An arginine on one strand of the target sat in the thick of this binding site, with a leucine, a phenylalanine and an aspartate from the starting nanobody gathered around it. The target was an anti-sigma factor antagonist from Thermoleophilia.

Target sequence: MRRLRRRRGSLGSVTILEFETREQADRACVALRGELDLSTAEKVERELHRIEKTGTKLVVLDLSALTFLDSTGLRLIVGADQRARRSDRRLAVVRGPATIQRVFTITKLDERLEMVDSAGQV

Starting nanobody (VHH): DVQLQASGGGSVQAGGSLRLSCVASQNISDFYILGWYRQVPGSQRERVALIFGSSIDYAGSVEGRFTISRDNAKNSIYLQMNNLKPEDSAVYYCRALGDRSYWGQGTQVTVSS

Predicted structure:
């Protein structure tokens, strides 16, 4: 029987970013809601590192409910991609709203990352 | 720039087999992810089978029936499709993901009842 775990995180007394982690046998999905920036990135990065240590072969980072992304948040995503490539893991990124996706298009990271339109495409 | 040429599609009755091939214009060992996707008109492309590092990942709907493989000497990836069902009918696309993503032109698979 496949074990299914759900994990929800929020940031202390300032709730400008929420995330929900759903873990399955062969994948973990981290869905972000709100703003990913200098003040919120550390908790998301800790969750990604925790998931990576479980040995999962697929991490899905869902940006569809993200409302803001700055250079700190972008570096977090780039770092996760680099770790996945070095560890023979797959990182798939569900596209965010158009304003978020412009950051990826301008930096050409949308060409490097495995980006999908929905979690079902993973 | 990388070119991918997909072939091997066709029409077959349910229960039949097909083998898809995809030839890359450069060394396939240079890519992070190699694989096959499929698309039915009006739907999003969906993952069928991927190779990344020493790992292989199959969509649940095809596991046990489809086998992805690679031949580095021929710069090719393959998809052996056995026990085909009508729901497998789609355009199949090969993909190579390295520093950027490359897609083949697609090959049609049609499975009749």

All structures and outcomes here came from computation, and none was measured. Numbering is sequential along each chain and follows no antibody scheme.

That arginine was target R90. Binder L50 and F52 in CDR2 lay against it, and binder D57 formed a salt bridge with it. In CDR1, Y32 rested on target R85, while CDR3 reached target R85, E111, R112 and E114. Each variant was built on the best design so far, which I call the reference, and compared with it. All changes were in the binder.

## Variant 1: L50V/S55V

Predicted binding with L50V/S55V worsened sharply. L50 had leaned on target R90, while S55 only grazed target K57 and D88. The shorter valine may have failed to reach R90, but the variant had no reliable pose in which to check that.

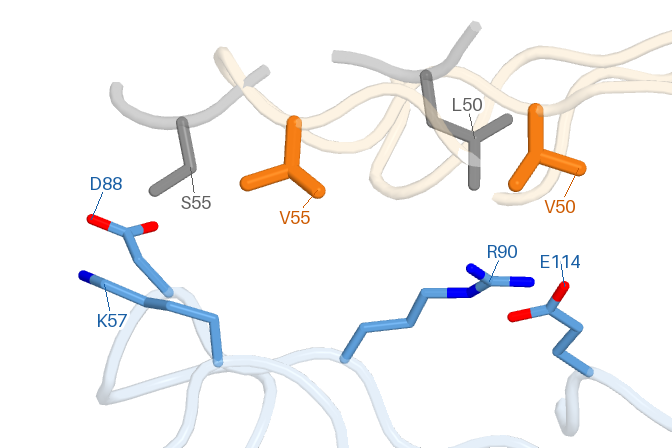
L50V/S55V near target K57, D88, R90 and E114, with old side chains gray, new ones orange and target residues blue. These views use one predicted model apiece and draw its polar contacts as dashes; a bond that most other predictions lack is treated as absent in the text.

## Variant 2: Y32R/G98S

With Y32R/G98S, modelled binding suffered badly. Y32 had hydrogen-bonded to the backbone of target R89, and the G98 backbone to target R85. No dependable complex emerged. An arginine among target R85, R89 and R90 plausibly met repulsion, though the serine may also have contributed.

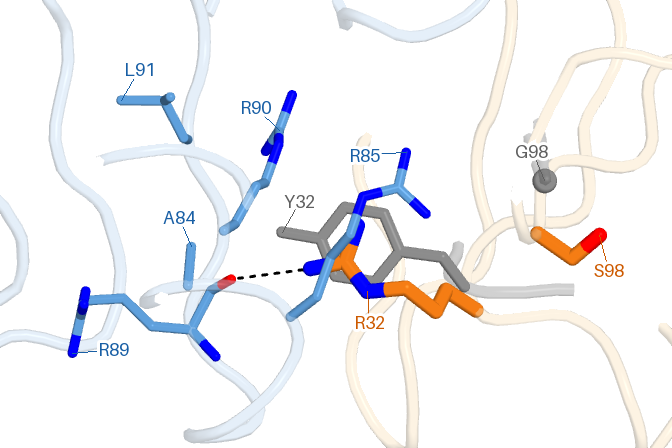
Y32R/G98S with target A84, R85, R89, R90 and L91.

## Variant 3: Y32E/R95N

Swapped into the reference, Y32E/R95N impaired predicted binding. Glutamate might seem a natural partner for target R85, but it lacks the broad ring that tyrosine laid against that residue. Binder R95 had only brushed target E114. The new pose was uncertain, so lost ring packing is only a possible explanation.

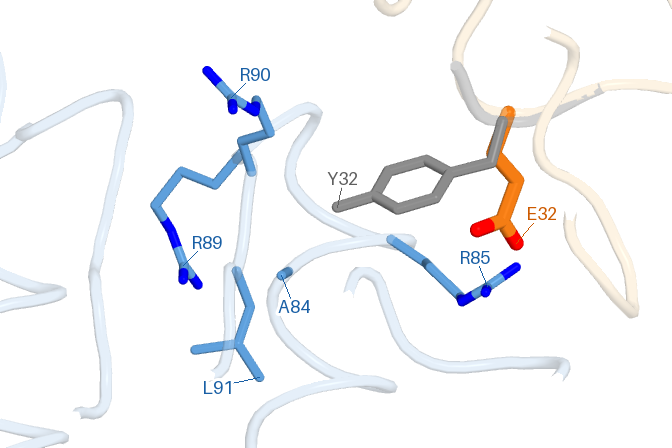
Y32E, laid onto the reference pose, near target R85, R89 and L91.

## Variant 4: Y32W/R100S

Where Y32W/R100S was made, computed affinity slipped. W32 lay against target R85 and D88 but lacked tyrosine's hydrogen bond to the target R89 backbone. S100 hardly reached target E111, where R100 had packed. Either loss could have accounted for the decline.

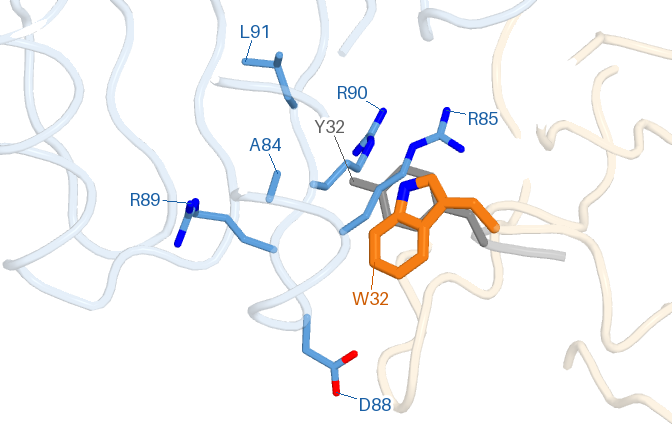
Y32W beside target R85, D88, R89 and L91.

## Variant 5: S54K/D99E

Adding S54K/D99E was predicted to make binding tighter, and this became the reference. K54 skimmed target D88 just as serine had, and E99 kept the salt bridge with target R112. Glutamate's extra methylene may have eased that pairing, but these contacts do not show which change helped.

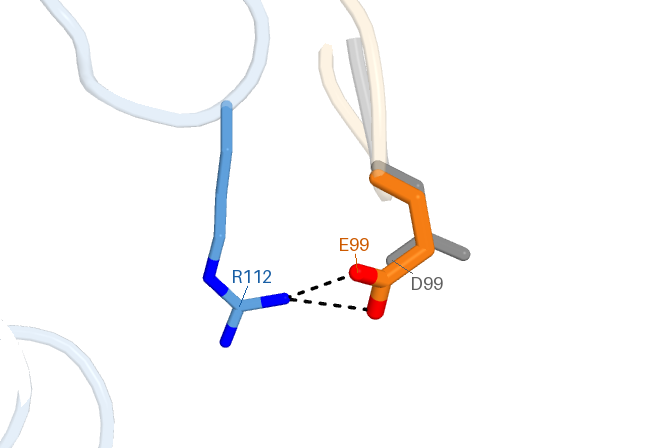
D99E with target R112.

## Variant 6: Y32E/I33L

The binder carrying Y32E/I33L fell far below the new reference in predicted binding. In that reference, Y32 hydrogen-bonded to the backbones of target R89 and L91, and I33 lightly touched target R90 and E114. The variant could not be placed with confidence. A charged carboxylate cannot donate a hydrogen bond as tyrosine's hydroxyl can, which may have mattered in both Y32E variants.

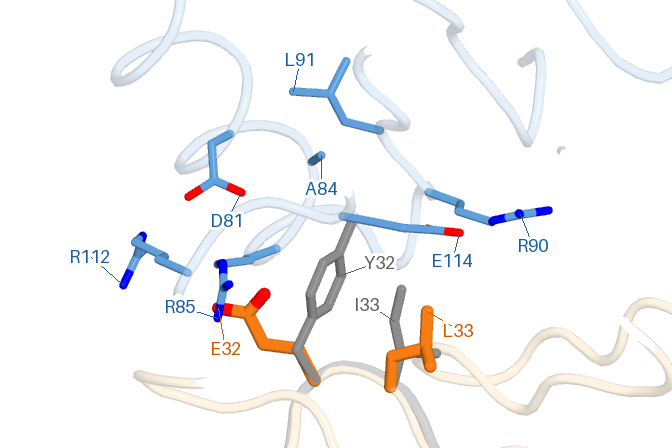
Y32E/I33L, laid onto the reference pose, near target R85, R90, L91 and E114.

## Variant 7: L50W/G98N

Computed binding with L50W/G98N worsened greatly. The changes affected the leucine against target R90 and the glycine whose backbone bonded to target R85, and left no trustworthy pose. Tryptophan may have been too bulky for leucine's place, but its effect cannot be separated from the asparagine's.

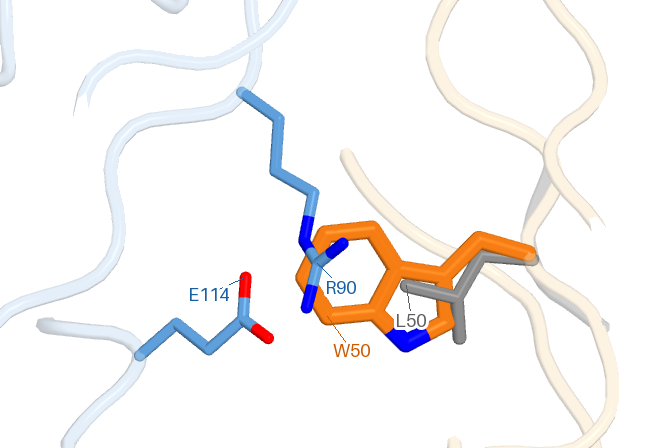
L50W, laid onto the reference pose, with target R90 and E114.

## Variant 8: Y32R/G98S

When Y32R/G98S was repeated on top of S54K/D99E, predicted binding again suffered heavily. Arginine replaced the ring that lay on target R85, along with its hydroxyl, and once more the binder found no convincing position. The improved background did not rescue this pair.

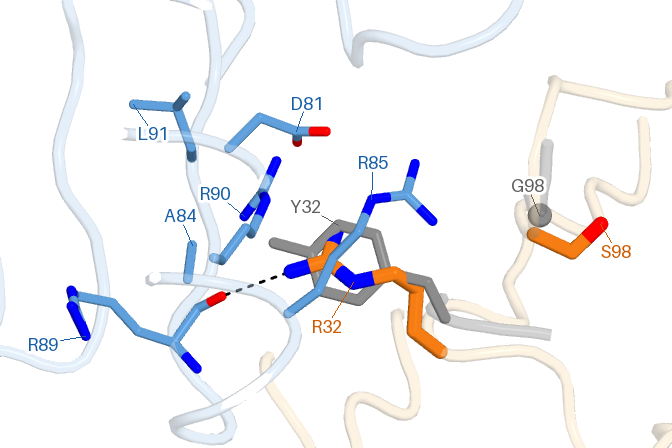
Y32R/G98S among target D81, R85, R89, R90 and L91.

## Variant 9: L50G/F52G

Introduced into the reference, L50G/F52G severely impaired modelled binding. F52 had covered target D88, R89 and R90, but G52 only grazed R90, and G50 made no lasting contact. The binder shifted, bringing Y32 against target R90. Hydrogen bonds were lost from Y32 to the target R89 backbone, from Q44 to target Q121 and from R47 to the target V122 backbone. The two hydrophobic side chains together probably helped hold the whole binder in register.

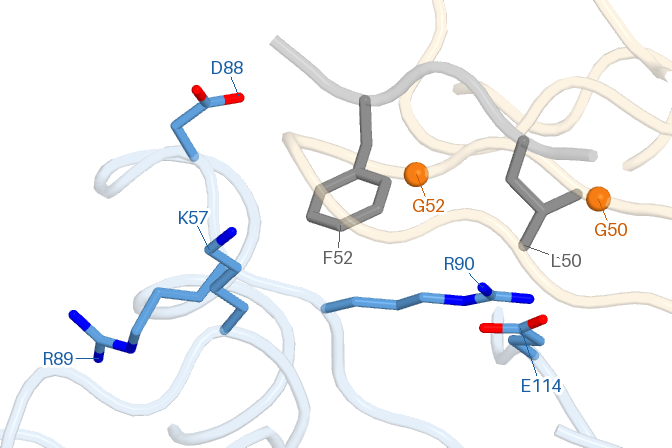
L50G/F52G facing target D88, R89, R90 and E114.

## Variant 10: I33V/R100G

With I33V/R100G, expected affinity dropped steeply. R100 formed a salt bridge with target E111 in this reference, which glycine cannot do, and valine shortened a side chain that only just reached target R90 and E114. Lost charge pairing or a floppier CDR3 could explain the result, though the pose was too uncertain to tell.

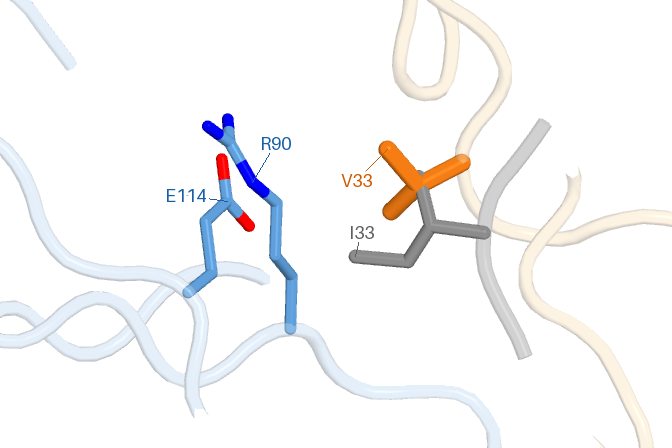
I33V with target R90 and E114.

## Variant 11: Y32F/D57E

Adding Y32F/D57E was predicted to make binding much weaker. Both changes look conservative, yet no reliable complex resulted. Phenylalanine lacks the hydroxyl that presumably bonded to the backbones of target R89 and L91, and glutamate lengthened the acid paired with target R90. I suspect the hydroxyl, but it was not tested alone.

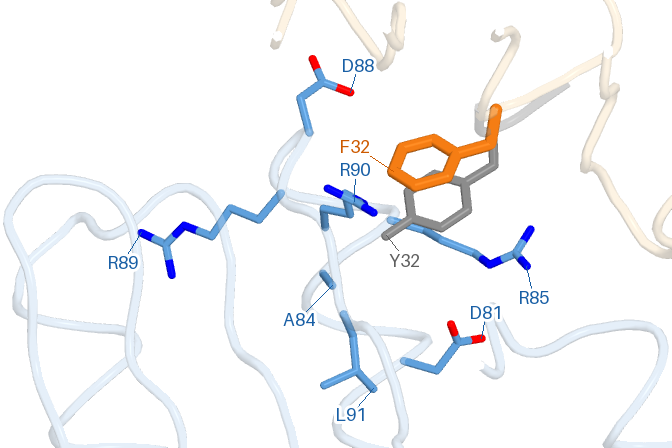
Y32F near target A84, R85, R89 and L91.

## Variant 12: I33H/R100Y

Carrying I33H/R100Y, the binder badly underperformed the reference in computed binding. Tyrosine offered bulk but no positive charge for target E111, while histidine put a polar ring near target R90 and E114. Without a credible pose, either change remained a possible cause.

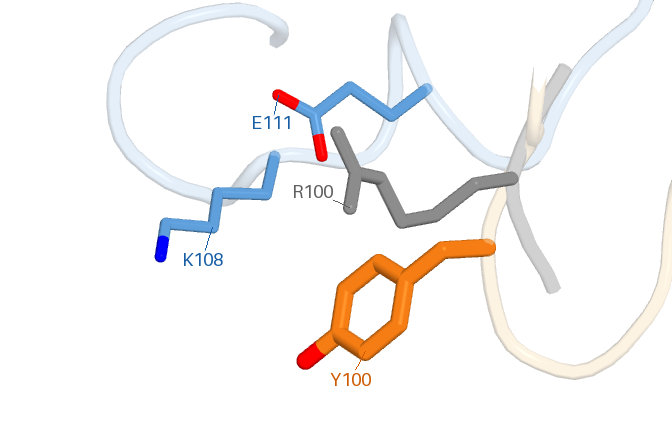
R100Y with target K108 and E111.

## Variant 13: F52W/G98Y

Modelled binding with F52W/G98Y was far worse. The ring lying across target D88, R89 and R90 grew, and another large ring replaced the glycine beside target R85. The resulting arrangement was uncertain, so the contacts could not show which enlargement was the problem.

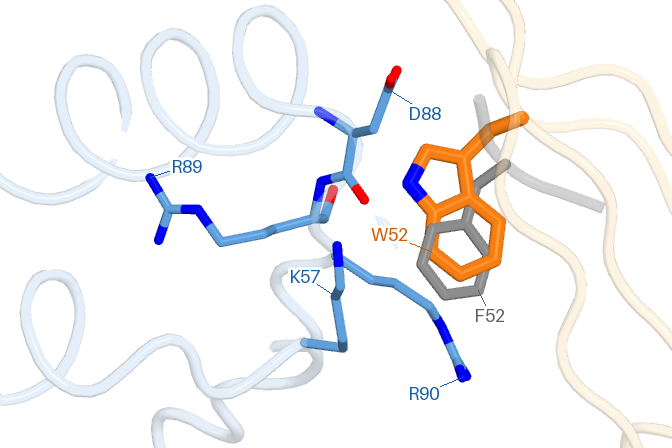
F52W beside target K57, D88, R89 and R90.

## Variant 14: S55D/G98Y

As for S55D/G98Y, predicted binding suffered severely. S55 had been at the fringe of target K57 and D88, and again no dependable pose was found. Two steep declines sharing G98Y suggested that tyrosine fitted poorly near target R85, although each had a second change.

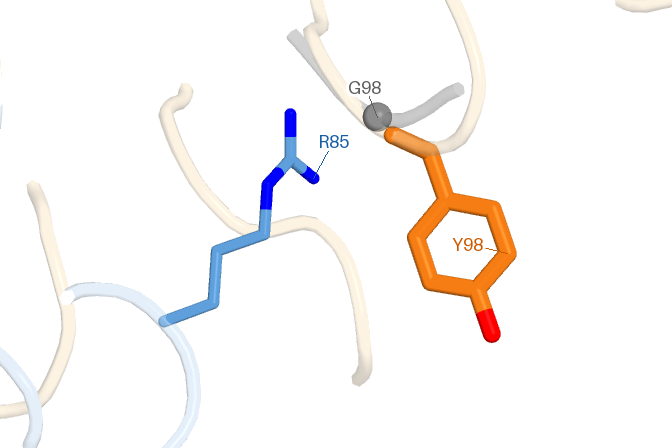
G98Y with target R85.

## Variant 15: F52Y/G98W

Placed in the reference, F52Y/G98W weakened computed binding. Y52 stayed against target R89 and R90 but no longer packed against D88. W98 kept the backbone hydrogen bond to target R85, so that bond did not require glycine. The reduced packing at 52 or the bulk at 98 may have been responsible.

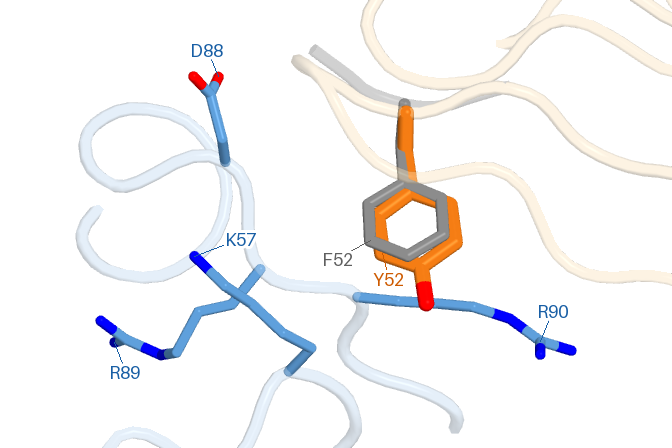
F52Y near target K57, D88, R89 and R90.

## Variant 16: L34I/F52W

Where L34I/F52W was made, predicted affinity climbed, and both changes were carried forward. W52 lay against target R89 and R90 and gained a hydrogen bond to the backbone of target K57, while binder D57 lost its salt bridge with target R90. Position 34 made no consistent target contact before or after.

Tryptophan offers a wide face for arginine side chains and a ring NH that phenylalanine lacks. That makes it the likelier contributor, though I34 could have acted through the binder's fold.

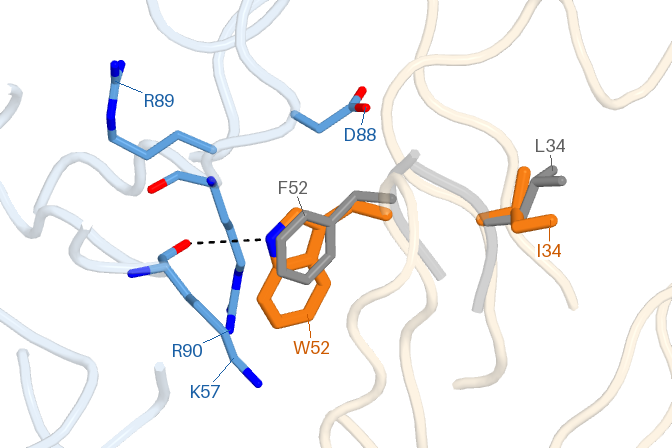
L34I/F52W with target K57, D88, R89 and R90.

## Variant 17: D57Y/L97T

Adding D57Y/L97T was expected to weaken binding greatly. L97 had rested against target R112 and E114, whereas T97 merely brushed target R85 and R112. Y57 only skimmed target R90 and V122. Binder R47 gave up its packing and backbone hydrogen bond at target V122 for a salt bridge with target E114.

Y32 also gained packing against target A84, and S101 a hydrogen bond to the target E111 backbone. These additions apparently did not make up for what was lost at 97 and 47.

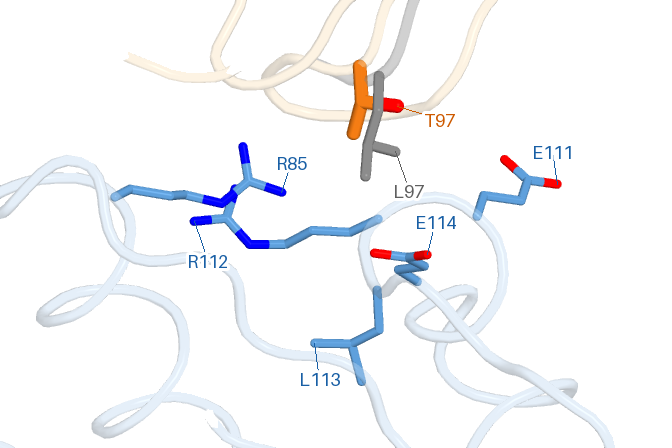
L97T among target R85, E111, R112, L113 and E114.

## Variant 18: I28V/W52F

The binder with I28V/W52F trailed the reference in predicted binding. Phenylalanine regained contact with target D88, and binder D57 again bridged to target R90, but the hydrogen bond to the target K57 backbone disappeared. Position 28 had no regular contact either way. This near-reversal supported the idea that tryptophan was worth more than the salt bridge.

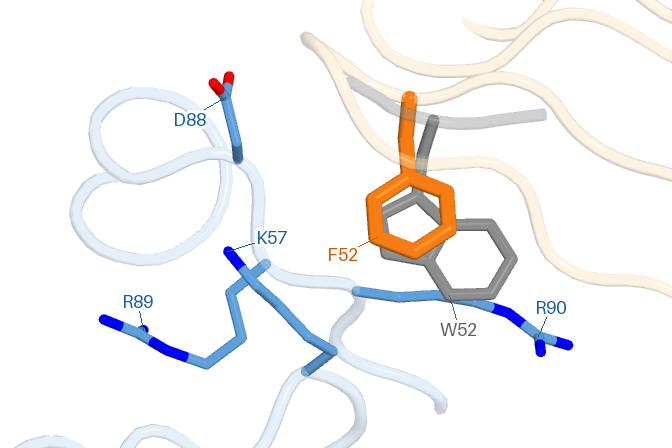
W52F beside target K57, D88, R89 and R90.

## Variant 19: D57S/G98K

Predicted binding with D57S/G98K improved, and this became the reference. Binder D57 had been only loosely touching target R90, and S57 made no persistent contact. K98 kept the backbone hydrogen bond to target R85, while E99 lost its salt bridge with target R112. The contacts do not explain this gain.

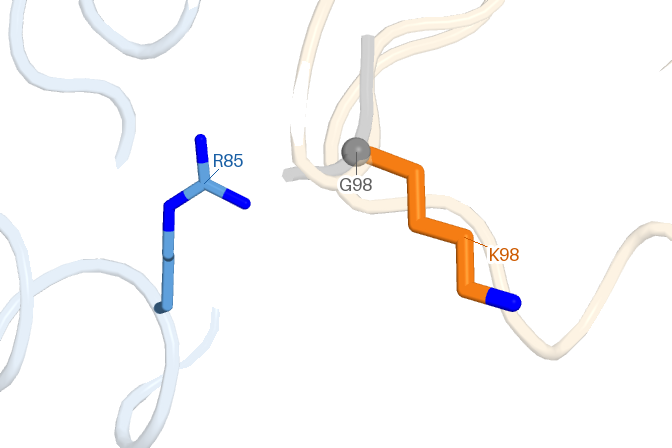
G98K with target R85.

## The best design and what the predictions favored

Variant 19 was the best overall, carrying L34I/F52W/S54K/D57S/G98K/D99E relative to the start. Its predicted binding was far better than the starting nanobody's, and its interface was modelled with confidence.

Final sequence: DVQLQASGGGSVQAGGSLRLSCVASQNISDFYIIGWYRQVPGSQRERVALIWGKSISYAGSVEGRFTISRDNAKNSIYLQMNNLKPEDSAVYYCRALKERSYWGQGTQVTVSS

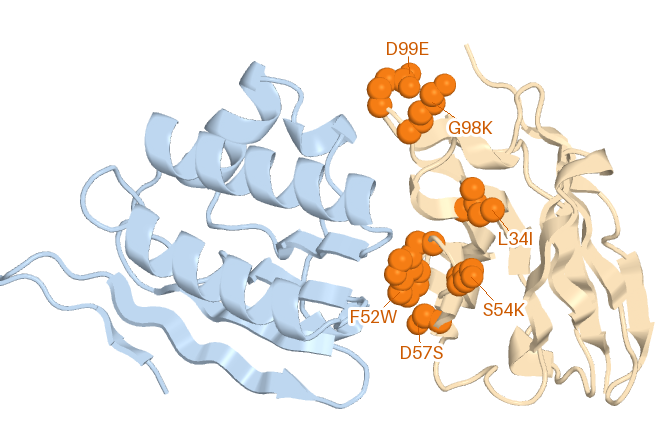
The whole final complex, with the target pale blue, the binder pale orange and side chains that differ from the start as orange spheres.

The predictions favored meeting the target's R85, R89 and R90 with aromatic side chains that could also hydrogen-bond to its backbone. At binder position 32 that meant tyrosine, lying against target A84, R85 and R89 and bonding to R89 and L91. At 52 it meant tryptophan, covering target R89 and R90 and bonding to target K57. Since changes always came in pairs, these single-position preferences are inferences.

Around those rings, the favored designs kept medium-sized hydrophobic residues, with I33 and L50 near target R90 and L97 against target E114. They also kept the long, basic R100 beside target E111. The framework contributed long polar side chains, with Q44 bonding to target D117 and Q121, and R47 holding target V122. Position 98 engaged target R85 through its backbone and accommodated glycine or lysine.

The predictions argued against replacing Y32, stripping the side chains from 50 and 52, shortening 97 or 100, or putting an aromatic ring at 98. They did not require an acid for every target arginine: the best design had lost the salt bridges to both R90 and R112, while keeping its ring packing and hydrogen bonds to the target backbone.